Student: The target is an acylphosphatase from Megamonas, with this sequence: MTDVKRYKAILTGRVQGVGLRFFTMENASKLGLTGWVKNMADGTVHLEVQGEDSVITEFVNIIKKGNFIINVETFDAEEIPVIEEEKAFIIRN

The binder is a nanobody, which starts as: QLQLVESGGGLVQAGGSMRLSCAASRNIDLYIMGWHRQAPGKQRELVAKILVDMRVYADSVKGRFTISRDNTKNTVYLQMNSLKVEDTAVYYCAAYSSSLKRWYWGQGTQVTVSS

This is the structural model for those sequences.
């Protein structure tokens, strides 16, 4: 029934040290998306997100809006294979 | 009914650049917009799509092509740099409505990359 997709993405901007990983996990979980988010040593944030494109579109809108502190400048992604039986969105360290 | 019209195609030398445009007949805010291509004898394949500001690229064009959109002009662009002969194809603008579960396609524009 559902057309599930998975993306790996790189986020740049004011994305580390501003609560973005928790913001991302909370919103992904509320939307029923699965995957992970991680800070990278080069100052970027990497994520993988899985779900239907319509739900992922809503998720991206939320992340790009950010909040007073969070500012995502670029959000570039590549489609990757779906992971069966992934059940949560988590923060990776 | 959403109508899509591509422009900007033509003949270009390998290593060159070309910019495609896609004008939509109405507001595109609610659509997932994209570019697909079909080379002779091959199936139509995704080149790039854009979900809000998240840009998704096929591996074969990553780093060379850039998708963008201007919602105030109801227009989507594909900037193609470092073109290769294998990029030769008819390029189609596409829009997907998740609410209607329906694709809309333009008529296509030919891009020919000569060596």
């Amino acid at each position: 029934m559902t057309d599930v997709k998975r993306y790996k993405a790189i986020l740049t901007g004011r994305v580390q040290g501003v609560g973005l990983r928790f913001f991302t996990m909370e919103n992904a979980s509320k939307l029923g998306l699965t995957g992970w988010v991680k800070n990278m040593a080069d100052g970027t944030v990497h994520l993988e997100v899985q779900g239907e494109d319509s739900v992922i579109t809503e998720f991206v809108n939320i992340i790009k809006k950010g909040n007073f502190i969070i500012n995502v400048e670029t959000f570039d992604a590549e489609e990757i294979p779906v992971i069966e039986e992934e059940k949560a969105f988590i923060i990776r360290n | 009914q959403l109508q899509l019209v591509e422009s900007g195609g033509g003949l270009v030398q390998a290593g060159g650049s070309m910019r495609l445009s896609c004008a939509a007949s109405r507001n595109i805010d609610l659509y997932i917009m994209g570019w697909h291509r079909q080379a002779p004898g091959k199936q139509r394949e995704l080149v790039a799509k854009i979900l809000v500001d998240m840009r998704v690229y096929a591996d074969s064009v990553k780093g060379r092509f850039t998708i963008s959109r201007d919602n105030t002009k109801n227009t989507v662009y594909l900037q193609m740099n470092s073109l290769k002969v294998e990029d030769t194809a008819v390029y189609y603008c596409a829009a997907y409505s998740s609410s209607l579960k329906r694709w809309y396609w333009g008529q296509g524009t030919q891009v020919t990359v000569s060596s």

Where do they meet?

Tutor: Every structure and binding effect we discuss is a computed prediction, not a measurement. Numbering runs sequentially along each chain, without an antibody scheme.

The site spans a helical stretch of the target, from D53 to K64, and neighbouring strands carrying K5, Y7 and T74 to E79. The nanobody's CDR2 loop lies across both, while CDR1 and CDR3 touch the helix at target D53 and S54. Each step makes one or more swaps in the template, meaning the best binder so far, and is judged against it.

Student: What comes of L to I at position 51?

Tutor: That swap is predicted to be beneficial. In CDR2, L51 only grazes target D53, I56, T57 and V60, whereas I51 rests against target Y7 and T57. Isoleucine branches nearer the backbone, which probably suits this space between strand and helix. Elsewhere, binder V56 gains contact with target A77, and binder K101 forms a salt bridge with target D3. I51 enters the template.

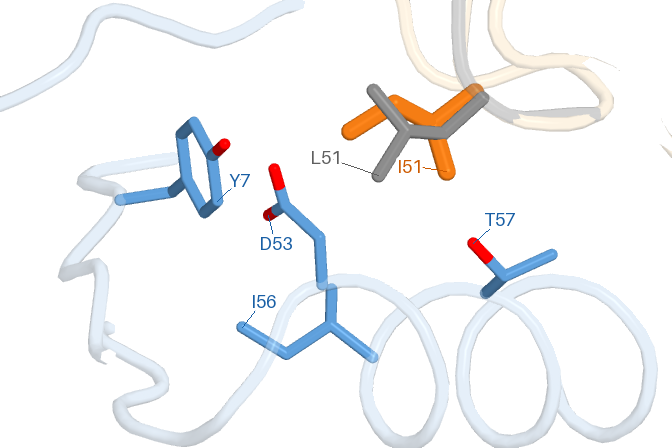
L to I at position 51, with the old side chain in gray, the new one in orange, and target Y7, D53, I56 and T57 in blue. The close-ups each come from a single predicted structure, whose polar contacts are dashed; the description keeps to bonds found in a majority of the models.

Student: And I to T at position 32?

Tutor: The predicted effect is deleterious. I32, in CDR1, lies against target D53, but the smaller, more polar threonine makes no lasting contact. Binder V52 also loses touch with target T57, and the bridge from binder K101 to target D3 goes. Threonine may be too short to fill the space, and the template keeps I32.

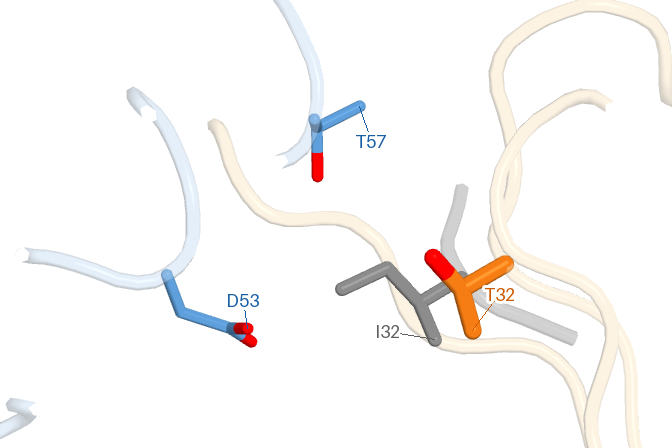
I to T at position 32, beside target D53 and T57.

Student: What about R to V at position 55?

Tutor: It is predicted to be deleterious. The backbone of R55, in CDR2, hydrogen-bonds to the backbone of target F75 and A77, while its side chain forms a salt bridge with target D76. Valine keeps the backbone pairing and touches D76, but cannot complement its charge, which is a likely cost. Binder Y57 also loses its backbone bond to target A77, although binder S98 gains a hydrogen bond to the backbone of target S54. R55 stays.

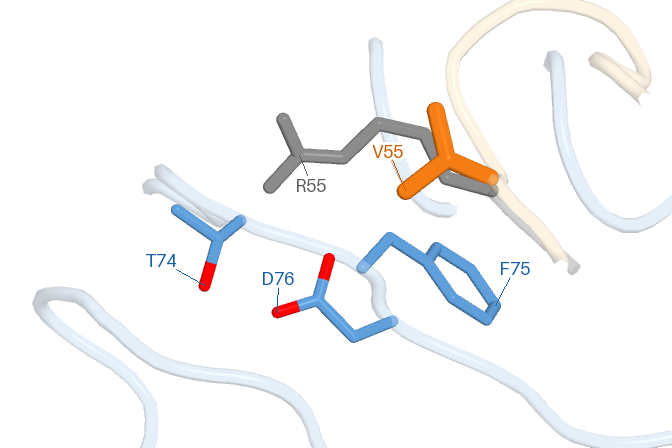
R to V at position 55, with target T74, F75 and D76.

Student: How does V to Y at position 56 fare?

Tutor: This step is predicted to be strongly deleterious. V56, in CDR2, nestles against target Y7, A77 and E78. With tyrosine, the binder cannot be placed reliably, so there are no new contacts to read. The ring may be too bulky to sit so close to the target's strands. The template keeps valine.

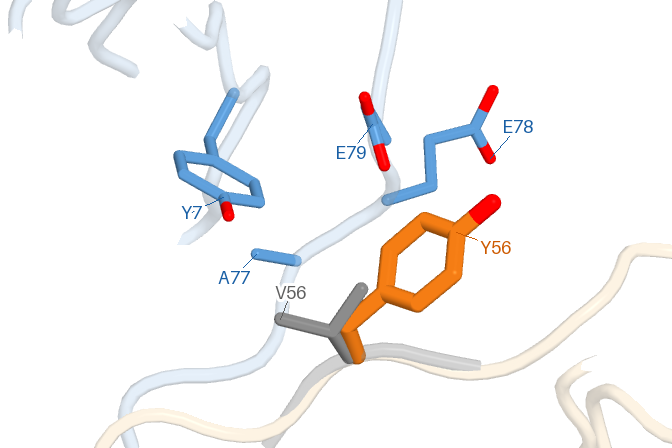
V to Y at position 56, laid onto the template's pose, with target Y7, A77, E78 and E79.

Student: What does I to L at position 32 do?

Tutor: The prediction is strongly deleterious. Isoleucine's contact with target D53 gives way to an uncertain arrangement of the whole complex. Leucine has the same size and a similar hydrophobic character, so the location of the branch seems to matter. I32 remains.

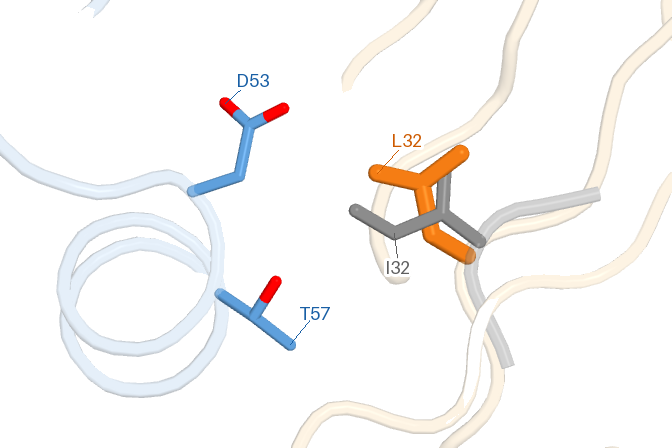
I to L at position 32, near target D53 and T57.

Student: And I to A at position 32?

Tutor: That is also predicted to be strongly deleterious, and the template is unchanged. Alanine removes most of the side chain that meets target D53, and no dependable binding geometry emerges. A lone methyl group presumably leaves too much space unfilled.

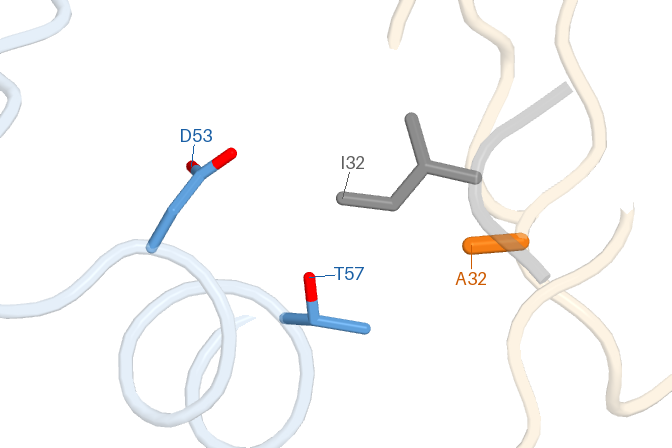
I to A at position 32, with target D53 and T57.

Student: What happens with V to M at position 56 together with K to P at position 101?

Tutor: The pair is predicted to be strongly deleterious. In the template, V56 touches target Y7, A77 and E78, and K101 in CDR3 pairs with target D3. The variant has no trustworthy placement. Methionine is longer than valine, while proline removes a charge and restricts the loop's backbone. Either could be responsible, and neither is kept.

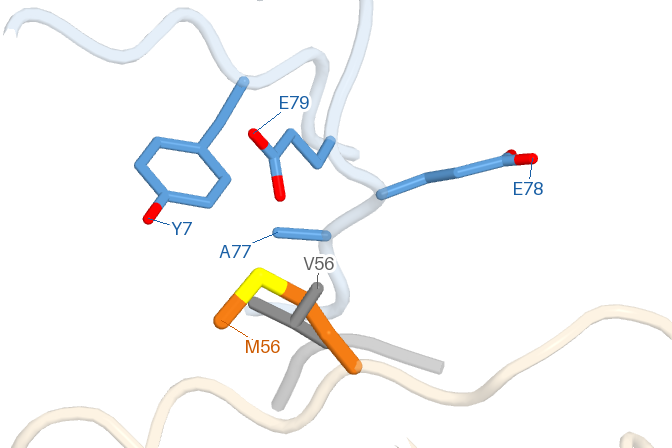
V to M at position 56, with target Y7, A77, E78 and E79.

Student: How about K to F at position 101?

Tutor: A deleterious effect is predicted. Lysine's salt bridge with target D3 disappears, and phenylalanine finds no stable partner. The swap appears to give up a charge attraction without burying the ring against the target in return. K101 stays.

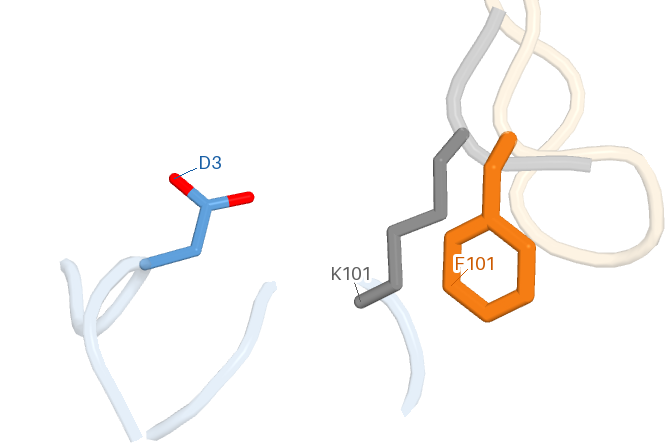
K to F at position 101, with target D3.

Student: What is the result of I to Q at position 32?

Tutor: It is predicted to be deleterious. Glutamine hydrogen-bonds to target D53 in place of isoleucine's packing, and binder Y96 gains a hydrogen bond to target D3, but binder V52 loses contact with target T57. The new bonds apparently cannot replace the particular fit of I32, which is retained. The contacts don't explain why glutamine and threonine cost less here than leucine.

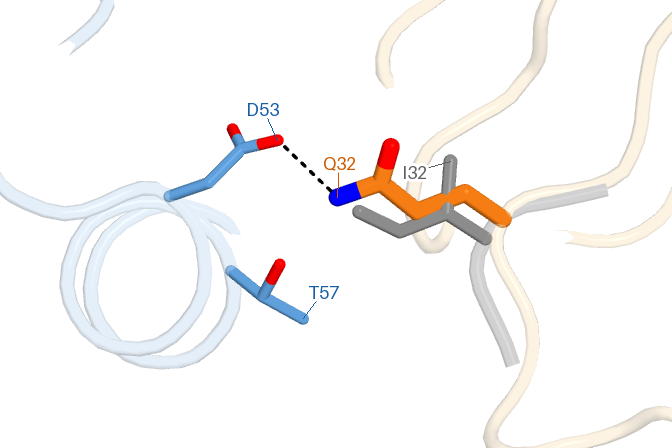
I to Q at position 32, beside target D53 and T57.

Student: What about V to A at position 52 with Y to F at position 57?

Tutor: Together, these CDR2 swaps are predicted to be beneficial. Binder V52 touches target T57, V60 and N61, while A52 touches only V60. Binder F57 lacks tyrosine's hydroxyl but keeps the backbone bond to target A77. The salt bridges from binder D53 to target K64 and from binder K101 to target D3 are lost.

The contacts therefore don't explain the gain. A smaller residue might let the loop settle more comfortably against the helix, but neither swap can be credited separately. Both join the template.

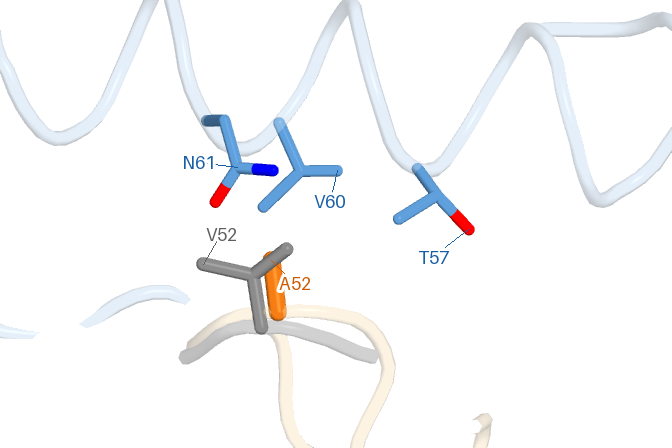
V to A at position 52, with target T57, V60 and N61.

Student: And D to W at position 53 with R to W at position 55?

Tutor: This combination is predicted to be strongly deleterious. Binder D53, in CDR2, leans on target K64, and binder R55 pairs with the target strand and its D76. With the tryptophans, how the proteins meet becomes unclear. The large rings may crowd the interface, and the charge partner for D76 is gone, but those effects can't be separated. The template stands.

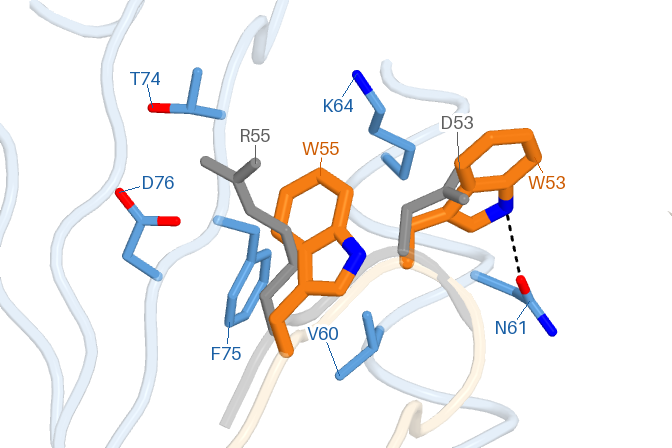
D to W at position 53 and R to W at position 55, with target V60, N61, K64, T74, F75 and D76.

Student: What follows from I to L at position 51 plus A to V at position 52?

Tutor: Restoring these starting residues is predicted to be deleterious. L51 gives up isoleucine's packing against target Y7 and T57 and merely brushes the helix. V52 meets target N61, where alanine meets V60. Binder D53 regains its salt bridge with target K64, which suggests that the fit of these neighbouring residues matters more than that bridge. I51 and A52 stay.

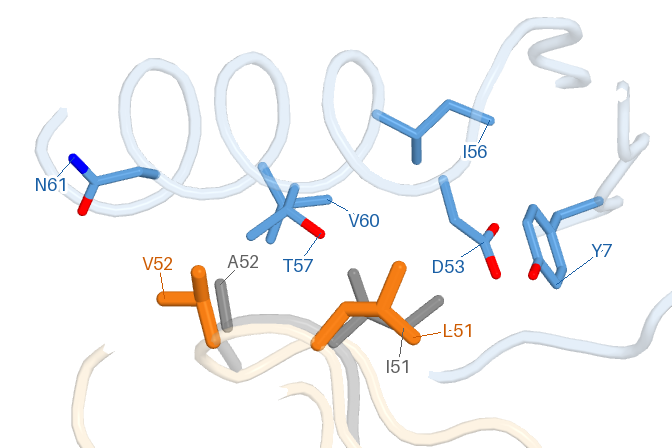
I to L at position 51 and A to V at position 52, with target Y7, D53, I56, T57, V60 and N61.

Student: How does M to I at position 54 turn out?

Tutor: Strongly deleterious, according to the prediction. M54, in CDR2, sits among target Y7, V60, F75 and A77, a hydrophobic patch between helix and strands. The isoleucine variant settles into no convincing position. Methionine's long, flexible side chain probably reaches where a shorter, branched one cannot. The template keeps M54.

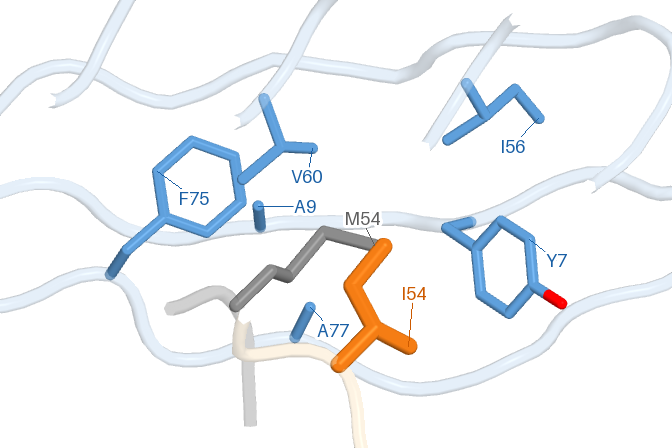
M to I at position 54, with target Y7, A9, I56, V60, F75 and A77.

Student: What about S to T at position 98?

Tutor: This swap is predicted to be beneficial. S98, in CDR3, contacts target S54, and threonine extends that contact to target D53. It keeps a hydroxyl and adds a methyl group, which plausibly covers a little more of the helix. T98 is carried forward.

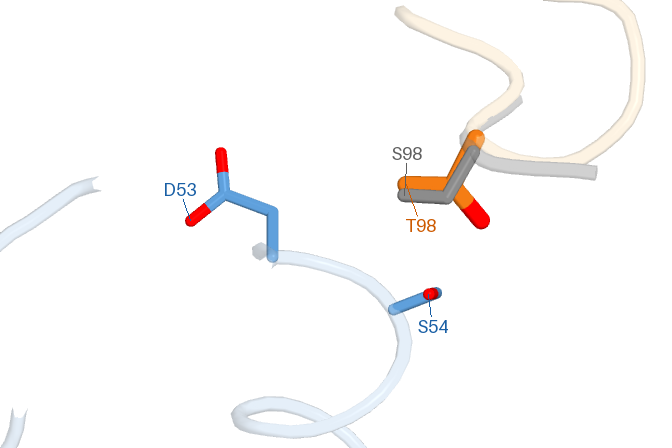
S to T at position 98, beside target D53 and S54.

Student: And D to Y at position 53 with R to L at position 55?

Tutor: The step is predicted to be strongly deleterious. Binder Y53 still lies against target K64, and binder L55 keeps the backbone bonds to target F75 and A77. The visible loss is the salt bridge with target D76, a likely contributor, though tyrosine may carry its own cost. Neither swap is adopted.

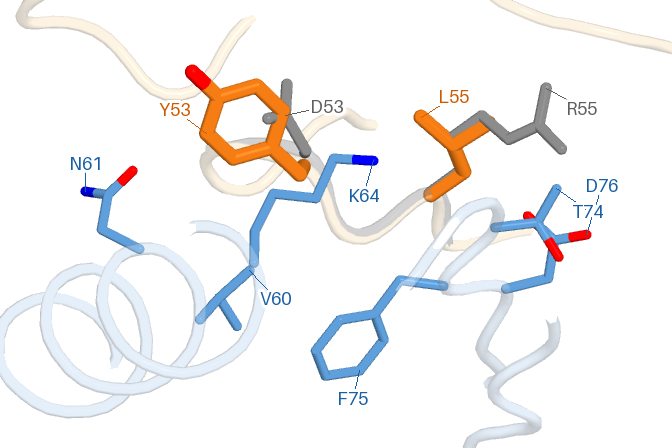
D to Y at position 53 and R to L at position 55, with target V60, N61, K64, T74, F75 and D76.

Student: What does K to I at position 49 do?

Tutor: Its predicted effect is strongly deleterious. K49, in CDR2, is close to the like charge of target K5, but it also rests against target Y7 and hydrogen-bonds to it. With isoleucine, the binder's placement is uncertain. Losing lysine's reach and its bond to Y7 probably outweighs any relief from repulsion. K49 remains.

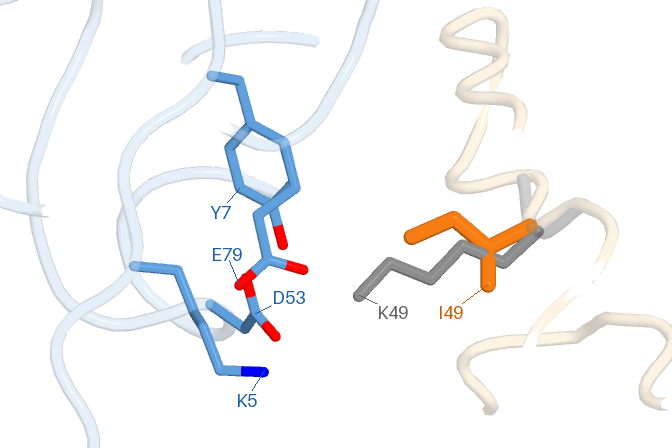
K to I at position 49, laid onto the template's pose, with target K5, Y7, D53 and E79.

Student: How about R to Q at position 55?

Tutor: That is predicted to be strongly deleterious, so R55 stays. Glutamine preserves the backbone bonds to target F75 and A77 but loses the salt bridge with target D76. Polarity alone seems a poor substitute for arginine's charge. Valine at least touches D76, which may be why it costs less, although it is judged against an earlier template.

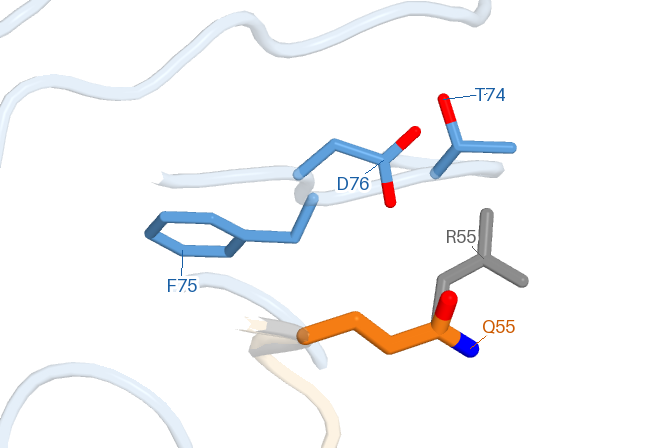
R to Q at position 55, with target T74, F75 and D76.

Student: Which design comes out best overall?

Tutor: The one carrying L to I at position 51, V to A at position 52, Y to F at position 57 and S to T at position 98. Together these swaps are predicted to be strongly beneficial relative to the start, and the interface is modelled with confidence. Its sequence is: QLQLVESGGGLVQAGGSMRLSCAASRNIDLYIMGWHRQAPGKQRELVAKIIADMRVFADSVKGRFTISRDNTKNTVYLQMNSLKVEDTAVYYCAAYSTSLKRWYWGQGTQVTVSS

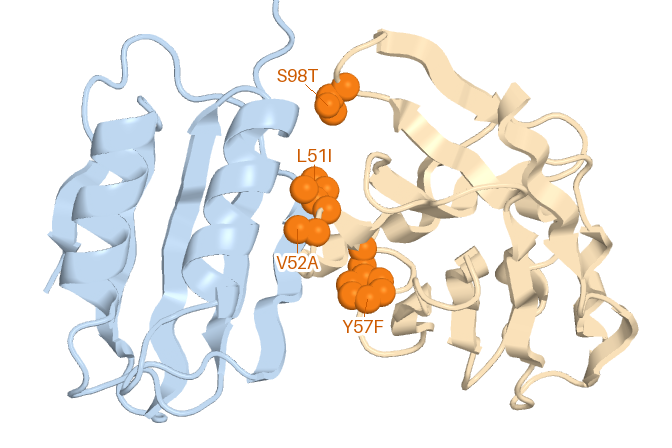
The whole final complex, with the target in pale blue, the binder in pale orange and the side chains that differ from the start as orange spheres.

Student: So what does this target want from a binder?

Tutor: The predictions favor an interface carried by CDR2, with the backbone at binder positions 55 and 57 paired to the target strand at F75 and A77. Position 55 does best with a long, positive side chain for target D76. Around target Y7, they favor a hydrogen-bonding lysine at binder position 49, isoleucine at 51, flexible methionine at 54 and compact valine at 56. Against the helix, they favor isoleucine at binder position 32 and threonine at 98. Binder A52 and F57 are supported as a pair, and K101, which ends up bonded to the backbone of target M1, is preferred to phenylalanine.

They argue against removing the positive side chains at binder positions 49 and 55, putting a large ring at 56, or pairing an aromatic residue at 53 with a hydrophobic one at 55. They also warn against treating hydrophobic residues as interchangeable: at binder positions 32, 51 and 54, side chains of similar size but different shape give different predicted binding.